Student: How does a small protein grip a site that mixes oily side chains, exposed backbone and scattered charges? The target belongs to the glutamate--tRNA ligase family and comes from Nitrobacteraceae.

Target sequence: DGLFAAGVPYALRLDMAAAIALAGELSWQELGKGPDGETGTIAARPEAWGDVIIARKETPTSYHLSVVIDDALQGITEVVRGADLFWSTSVHRLLQHLLGLPAPVYRHHALLRDAEGRKLSKSTGSTGL

Starting minibinder, 63 residues: QNFAERYLSEEPNAELLRVFEVKDDLWLLYTVEKNGKNYLKRIRVSPSGEVSVAPILLKKEPD

Predicted starting complex, target first:
Amino acid sequence: DGLFAAGVPYALRLDMAAAIALAGELSWQELGKGPDGETGTIAARPEAWGDVIIARKETPTSYHLSVVIDDALQGITEVVRGADLFWSTSVHRLLQHLLGLPAPVYRHHALLRDAEGRKLSKSTGSTGL
Amino acid sequence: QNFAERYLSEEPNAELLRVFEVKDDLWLLYTVEKNGKNYLKRIRVSPSGEVSVAPILLKKEPD
Repeated sequence: DGLFAAGVPYALRLDMAAAIALAGELSWQELGKGPDGETGTIAARPEAWGDVIIARKETPTSYHLSVVIDDALQGITEVVRGADLFWSTSVHRLLQHLLGLPAPVYRHHALLRDAEGRKLSKSTGSTGL
Repeated sequence: QNFAERYLSEEPNAELLRVFEVKDDLWLLYTVEKNGKNYLKRIRVSPSGEVSVAPILLKKEPD
């Protein structure tokens, strides 16, 4: 909590409370399984993520924003990825809704791990139109 | 591209984040500061006109 000087780098974060108030309840269609077996229509929980970064002064769009834009650009209708990203779909669904981008269906899959617990599977994959 | 630059020149304190094309419409995604508040805005532009969504409130914080 210090004083800002001119030229200090900044980040722009989503005001999550305002975003949720604007969007209302959201969900996604899950063809795979979440960590606790969640499948079908999944209620998004974007509030758990807080004020996520949207942009930085010195960097292009944030990860979350880039993912949703790139999926739309590629015409992705089904997102295939590792279950470690399952709950992050809450943020992506919110951004898709707020920006008027199409919502894909999702298929999250279990991760394979080696004896040391490291992931052996790709975390992401996509199916286009 | 030149359209995006021309459009943003008419909106002070705007910064372009992305320009992209989906279904033959041009989408402009940018931030704007107005009255001390920051917003994310999206405009879809086609030959028949432009369509926007409600501005999305942002918080500007030190990085």

Tutor: Oily patches generally need nonpolar cover, while buried polar groups need partners. Here the binder's fourth strand hydrogen-bonds along the target's backbone, and its other strands cover nearby helices. All these structures and binding effects are computed, not measured, and may be mistaken.

Student: The first swap is A to V at position 54, where the binder's alanine touches target L22. What happens?

Tutor: The design ranks about the same, so the start stays. Valine touches the same leucine and finds no further partner.

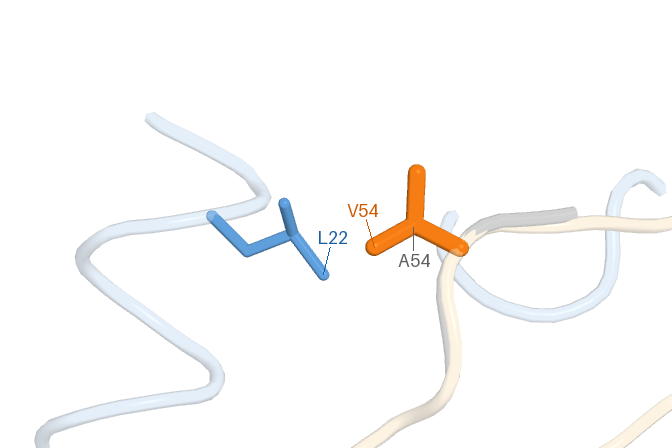
A to V at position 54 beside target L22, with the old side chain gray, the new one orange and target residues blue. Throughout, dashed lines are the polar contacts of just the one model drawn; the text goes by what most predictions agree on, which may be fewer bonds.

Student: What about L to A at position 17? That leucine rests against target A55 and T61.

Tutor: It ranks worse and is dropped. Alanine reaches only target P60, and binder L40 loses target I54. The shorter side chain probably covers too little in this design.

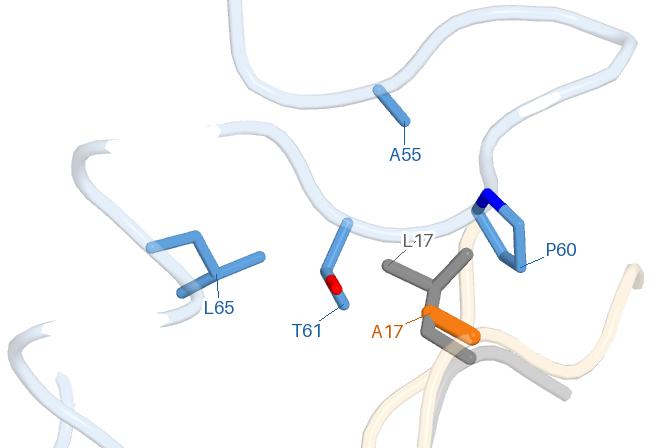
L to A at position 17, with target A55, P60 and T61.

Student: Next come F to G at position 20 and E to I at position 61. The ring lies on target I69 and L73, while the glutamate binds the backbone of target A11 and forms a salt bridge with R13.

Tutor: The ranking hardly moves, and neither is kept. Glycine only grazes L73, and isoleucine keeps the backbone bond without the bridge. Binder W27 now reaches L73, which may compensate.

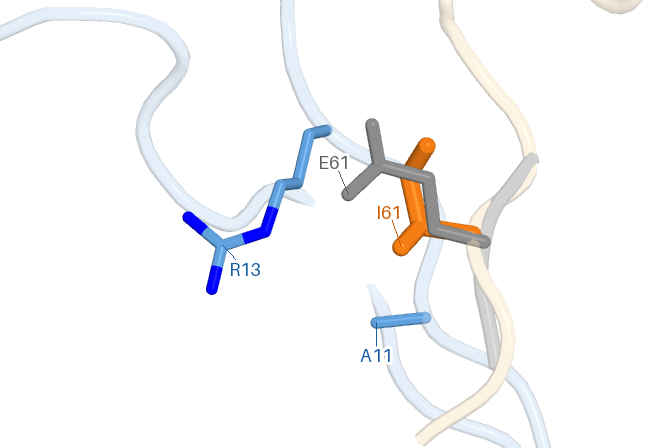
E to I at position 61, with target A11 and R13.

Student: And L to E at position 17 with L to K at position 58? Binder L17 meets target A55 and T61, and binder L58 nestles among target L12, R13, L14 and I54.

Tutor: This ranks far worse, with no reliable placement of the binder. Putting charges into largely nonpolar surroundings is a plausible cause, though neither swap can be blamed alone.

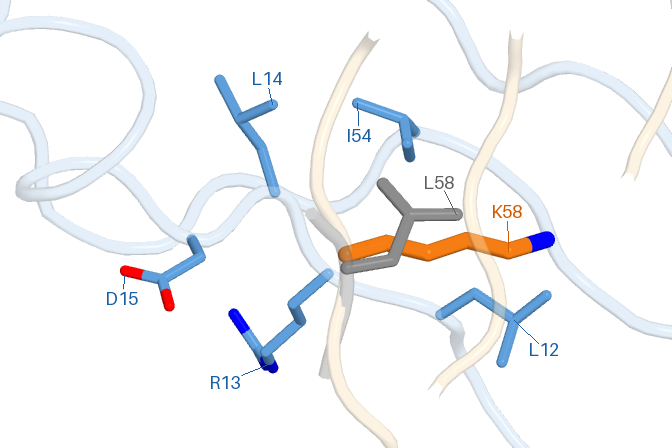
L to K at position 58, with target L12, R13, L14 and I54.

Student: Suppose it is L to H at position 17, again by target A55 and T61, plus R to E at position 42. That arginine touches target L99 and hydrogen-bonds to its backbone.

Tutor: The result is roughly level, so the start remains. Histidine contacts target A55 and P60 and bonds to the backbones of T59 and P60. Glutamate touches L99 without the bond, so gains and losses may cancel.

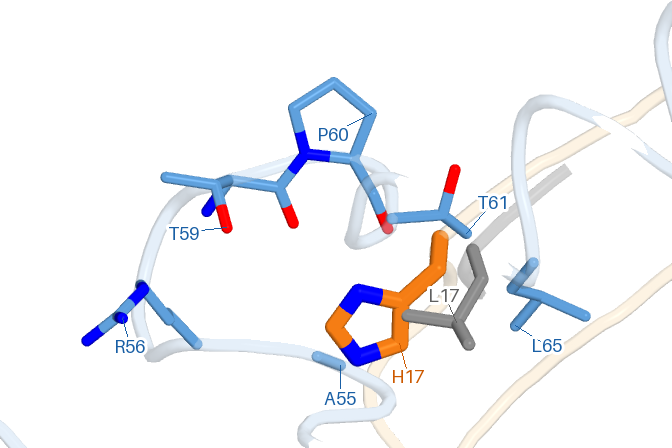
L to H at position 17, with target A55, T59 and P60.

Student: Now A to P at position 54, by target L22, and D to Q at position 63? The aspartate lies along target P9, Y10 and A11 and pairs with R56.

Tutor: Little change is predicted, and neither carries forward. Proline still touches L22. Glutamine trades the salt bridge for hydrogen bonds to target E58 and the Y10 backbone, perhaps an even exchange.

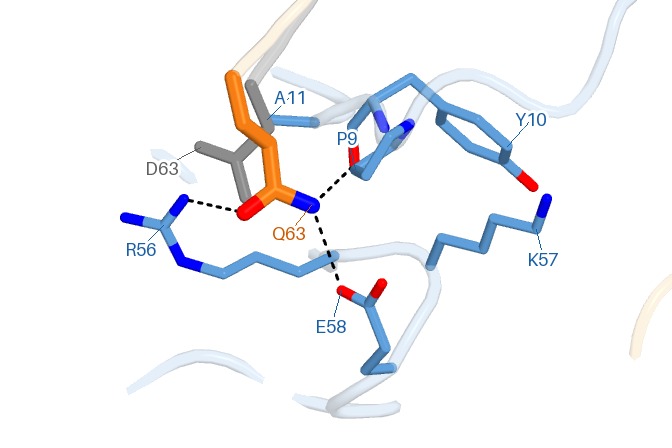
D to Q at position 63, with target Y10, R56 and E58.

Student: How about W to F at position 27 and E to V at position 61? The tryptophan covers target G100 and L101, and the glutamate binds target A11 and R13.

Tutor: This ranks better and becomes the best design so far. Phenylalanine keeps L101, while valine keeps the A11 backbone bond and leans on A11 and R13. Binder F20 gains target L101, and binder V22 gains target A72. The smaller ring may let its neighbors settle, and valine suits strands, but the credit cannot be divided.

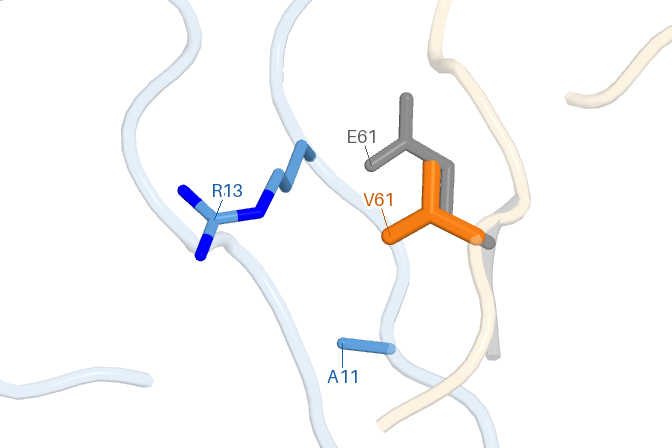
E to V at position 61, with target A11 and R13.

Student: On that design, what does K to R at position 59 do? The lysine bonds to the backbone of target R13, touches D15 and pairs with D51.

Tutor: It ranks much the same, so lysine stays. Arginine preserves the backbone bond and salt bridge, suggesting that either positive residue serves.

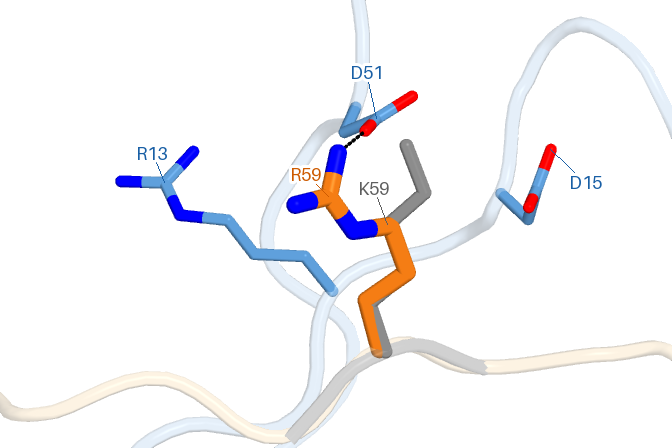
K to R at position 59, with target R13, D15 and D51.

Student: And S to T at position 46, where the serine makes no lasting contact with the target?

Tutor: That is expected to enhance affinity, and it joins F27 and V61 in the best design so far. Threonine makes no lasting contact either, though binder L29 shifts from target L65 to I69 and L99. Threonine's preference for strands might help, but the contacts give no direct explanation.

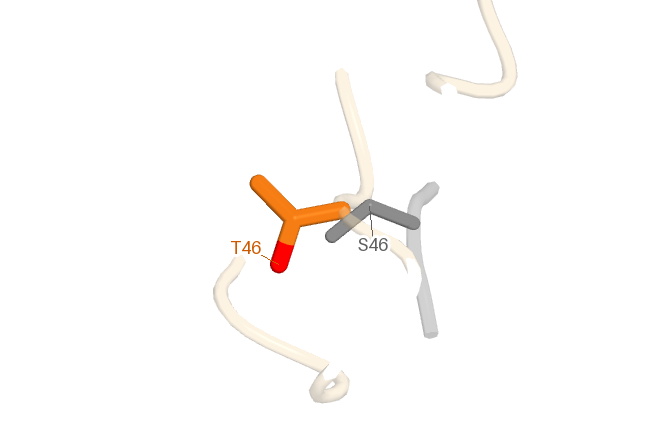
S to T at position 46, with no target residue close enough to draw.

Student: Next are V to R at position 22 and P to K at position 62. The valine touches target A72 and P102, and the proline touches target F4.

Tutor: The pair ranks worse and is discarded. Arginine adds a bond to the A72 backbone, while lysine leaves F4 for target V8. Binder F20 and F27 both lose target L101, and that lost cover may outweigh the new bond.

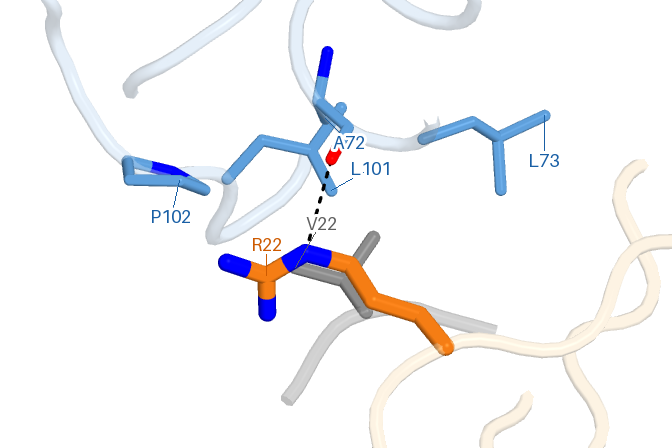
V to R at position 22, with target A72, L101 and P102.

Student: What of F to Y at position 20 and K to I at position 23? The ring now spans target I69, L73 and L101, while the lysine just brushes target P102.

Tutor: Together they rank far worse. Tyrosine loses L101, isoleucine has no stable contact, and binder V22 loses target A72 and P102. The hydroxyl may fit this oily patch poorly, although position 23 could also contribute.

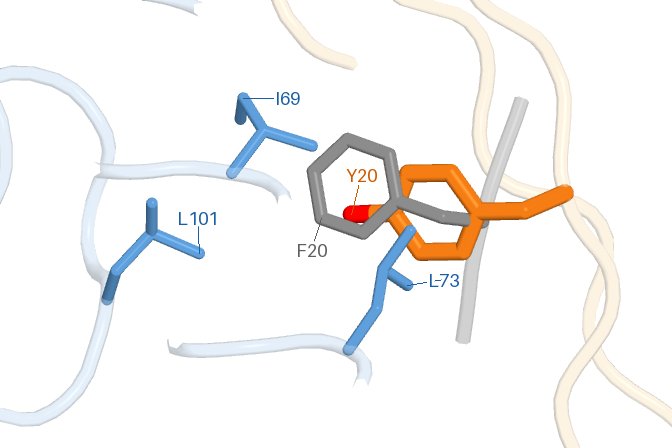
F to Y at position 20, with target I69, L73 and L101.

Student: Then R to Y at position 42, which binds target L99, and D to E at position 63, which lies along target P9 to A11 and pairs with R56?

Tutor: They are expected to reduce affinity. Tyrosine retains the L99 contacts and glutamate retains the bridge, but its charge now sits near target E58. Repulsion could contribute, as could binder L29 losing target I69 and L99.

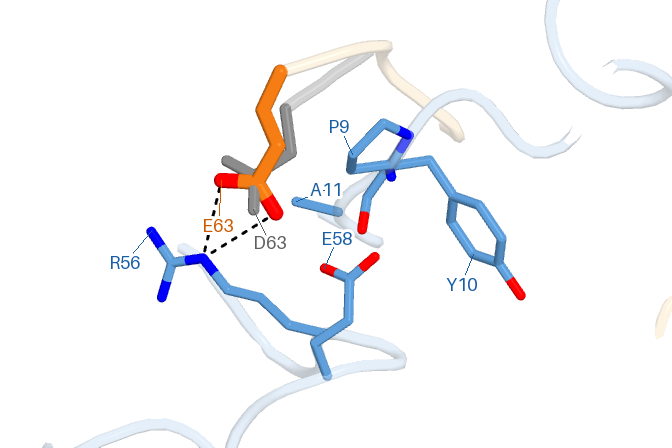
D to E at position 63, with target R56 and E58.

Student: What happens with V to F at position 22 alone, beside target A72 and P102?

Tutor: The design ranks worse. The ring adds target L73 and L101, but binder F20 loses L101 and binder L29 loses target I69. Extra bulk seems to displace neighbors, so one residue's added contacts need not help the whole.

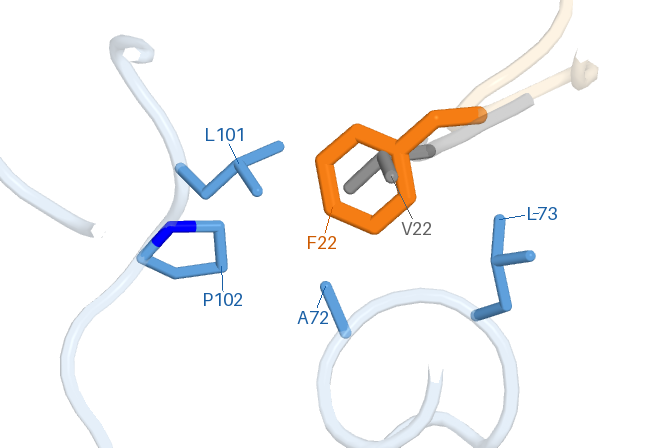
V to F at position 22, with target A72, L73, L101 and P102.

Student: Consider F to L at position 20 and F to Q at position 27. Both rings touch target L101, and the first also covers I69 and L73.

Tutor: A large drop in affinity is predicted. Leucine holds only L73, glutamine has no persistent partner, and binder V22 loses its contacts too. Removing both rings probably undoes the nonpolar cluster.

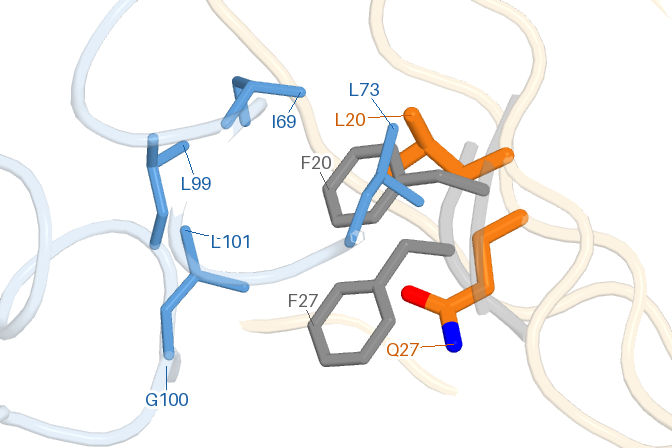
F to L at position 20 and F to Q at position 27, with target I69, L73 and L101.

Student: And E to D at position 15 with L to A at position 17? The glutamate skims target Y10, and the leucine now touches target A55 and P60.

Tutor: This ranks about level and is not kept. Neither new residue holds a contact. Alanine at 17 ranked worse earlier, so its cost apparently depends on the rest of the binder. The contacts do not show why.

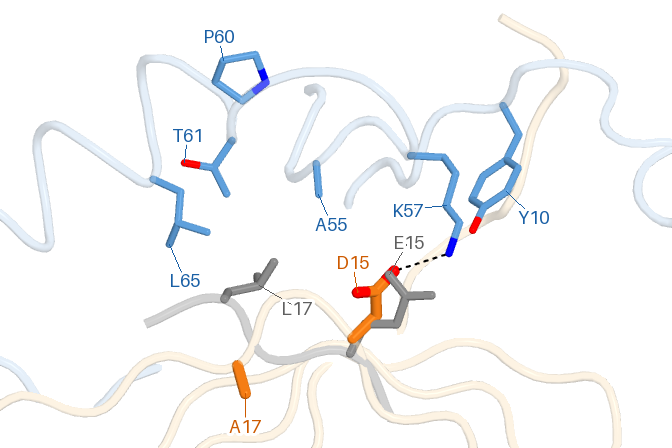
L to A at position 17 and E to D at position 15, with target Y10, A55 and P60.

Student: What about I to K at position 56, where the isoleucine sits against target L98?

Tutor: The swap ranks worse. Lysine still touches L98 and reaches target L22, but leucines offer its charge no partner, which is the likely cost.

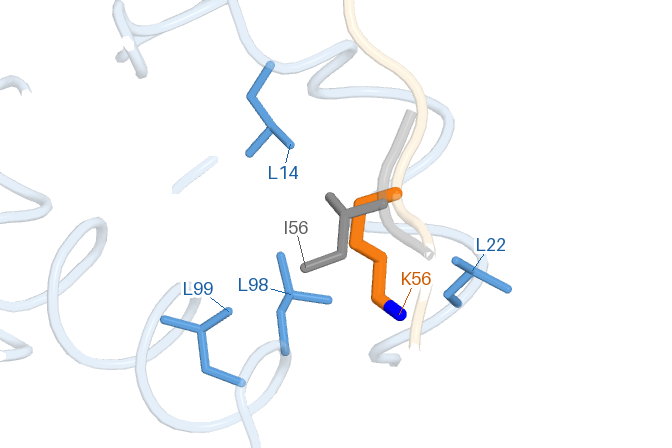
I to K at position 56, with target L22 and L98.

Student: Now V to I at position 22, by target A72 and P102, and K to D at position 60? The lysine stretches over target F4, Y10 and L12.

Tutor: That design ranks far worse. Isoleucine trades P102 for target L73, aspartate keeps only L12, and binder P62 loses F4. Lysine's long hydrocarbon stem probably provides cover that aspartate cannot, though the two effects are not separated.

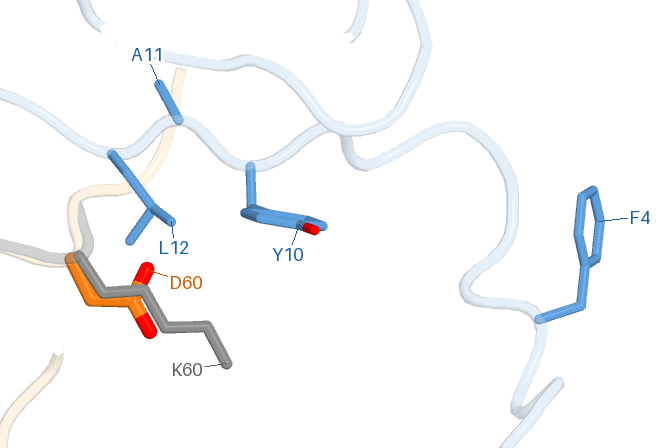
K to D at position 60, with target F4, Y10 and L12.

Student: How does F to Q at position 20 fare alone, replacing the ring on target I69, L73 and L101?

Tutor: It is expected to reduce affinity. Glutamine touches only L73, and binder V22 and F27 lose their contacts. In this design, the ring appears to organize its neighbors.

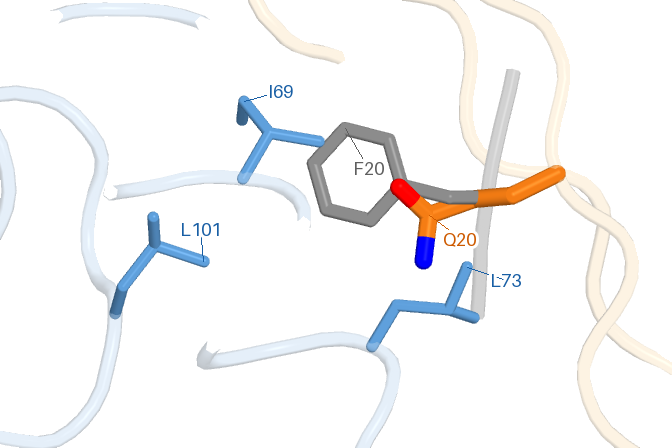
F to Q at position 20, with target I69, L73 and L101.

Student: And F to I at position 27 with L to V at position 29? The ring touches target L101, and the leucine touches target I69 and L99.

Tutor: They rank worse. Isoleucine has no dependable contact, valine keeps only I69, and binder V22 comes away from the target. The smaller side chains probably fall short of the surface.

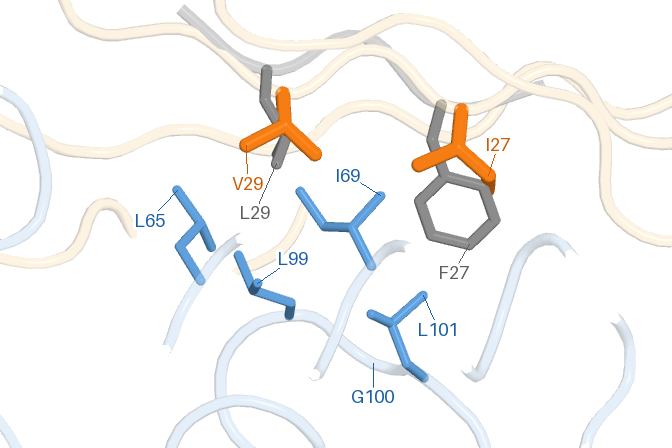
F to I at position 27 and L to V at position 29, with target I69, L99 and L101.

Student: Which design is best overall?

Tutor: The one with W to F at position 27, S to T at position 46 and E to V at position 61. It ranks far better than the start, with a confidently predicted interface.

Final sequence: QNFAERYLSEEPNAELLRVFEVKDDLFLLYTVEKNGKNYLKRIRVTPSGEVSVAPILLKKVPD

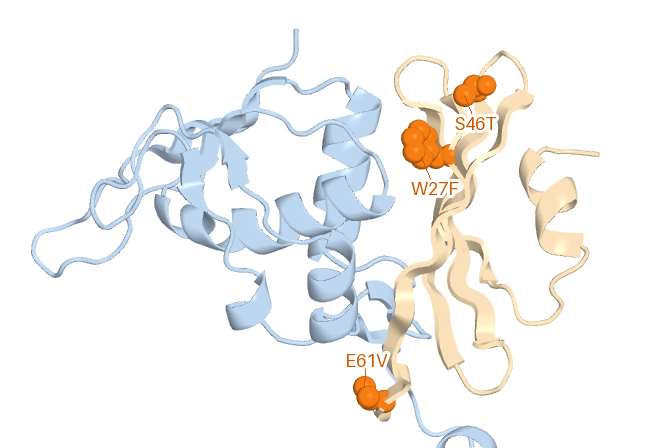
The final complex, with the target pale blue, the binder pale orange and the changed side chains as orange spheres.

Student: So what does this target want from a binder?

Tutor: The predictions favor a strand whose positions 57, 59, 61 and 63 bond to the backbones of target D15, R13, A11 and P9. Along it, they favor nonpolar binder I56, L58 and V61, a long stem at 60, and a positive residue at 59 facing target D51. Binder R18 and D63 pair with target D70 and R56, though glutamine looks tolerable at 63. Threonine at 46 seems to help indirectly.

Over target I69, A72, L73, L99 and L101, they favor a fitted cluster of binder F20, V22, F27 and L29. Glycine at 20 was tolerated only in an early design with W27 and I61. The models argue against extra bulk at 22, shrinking this cluster or making it polar, and placing unpartnered charges against the target's leucines.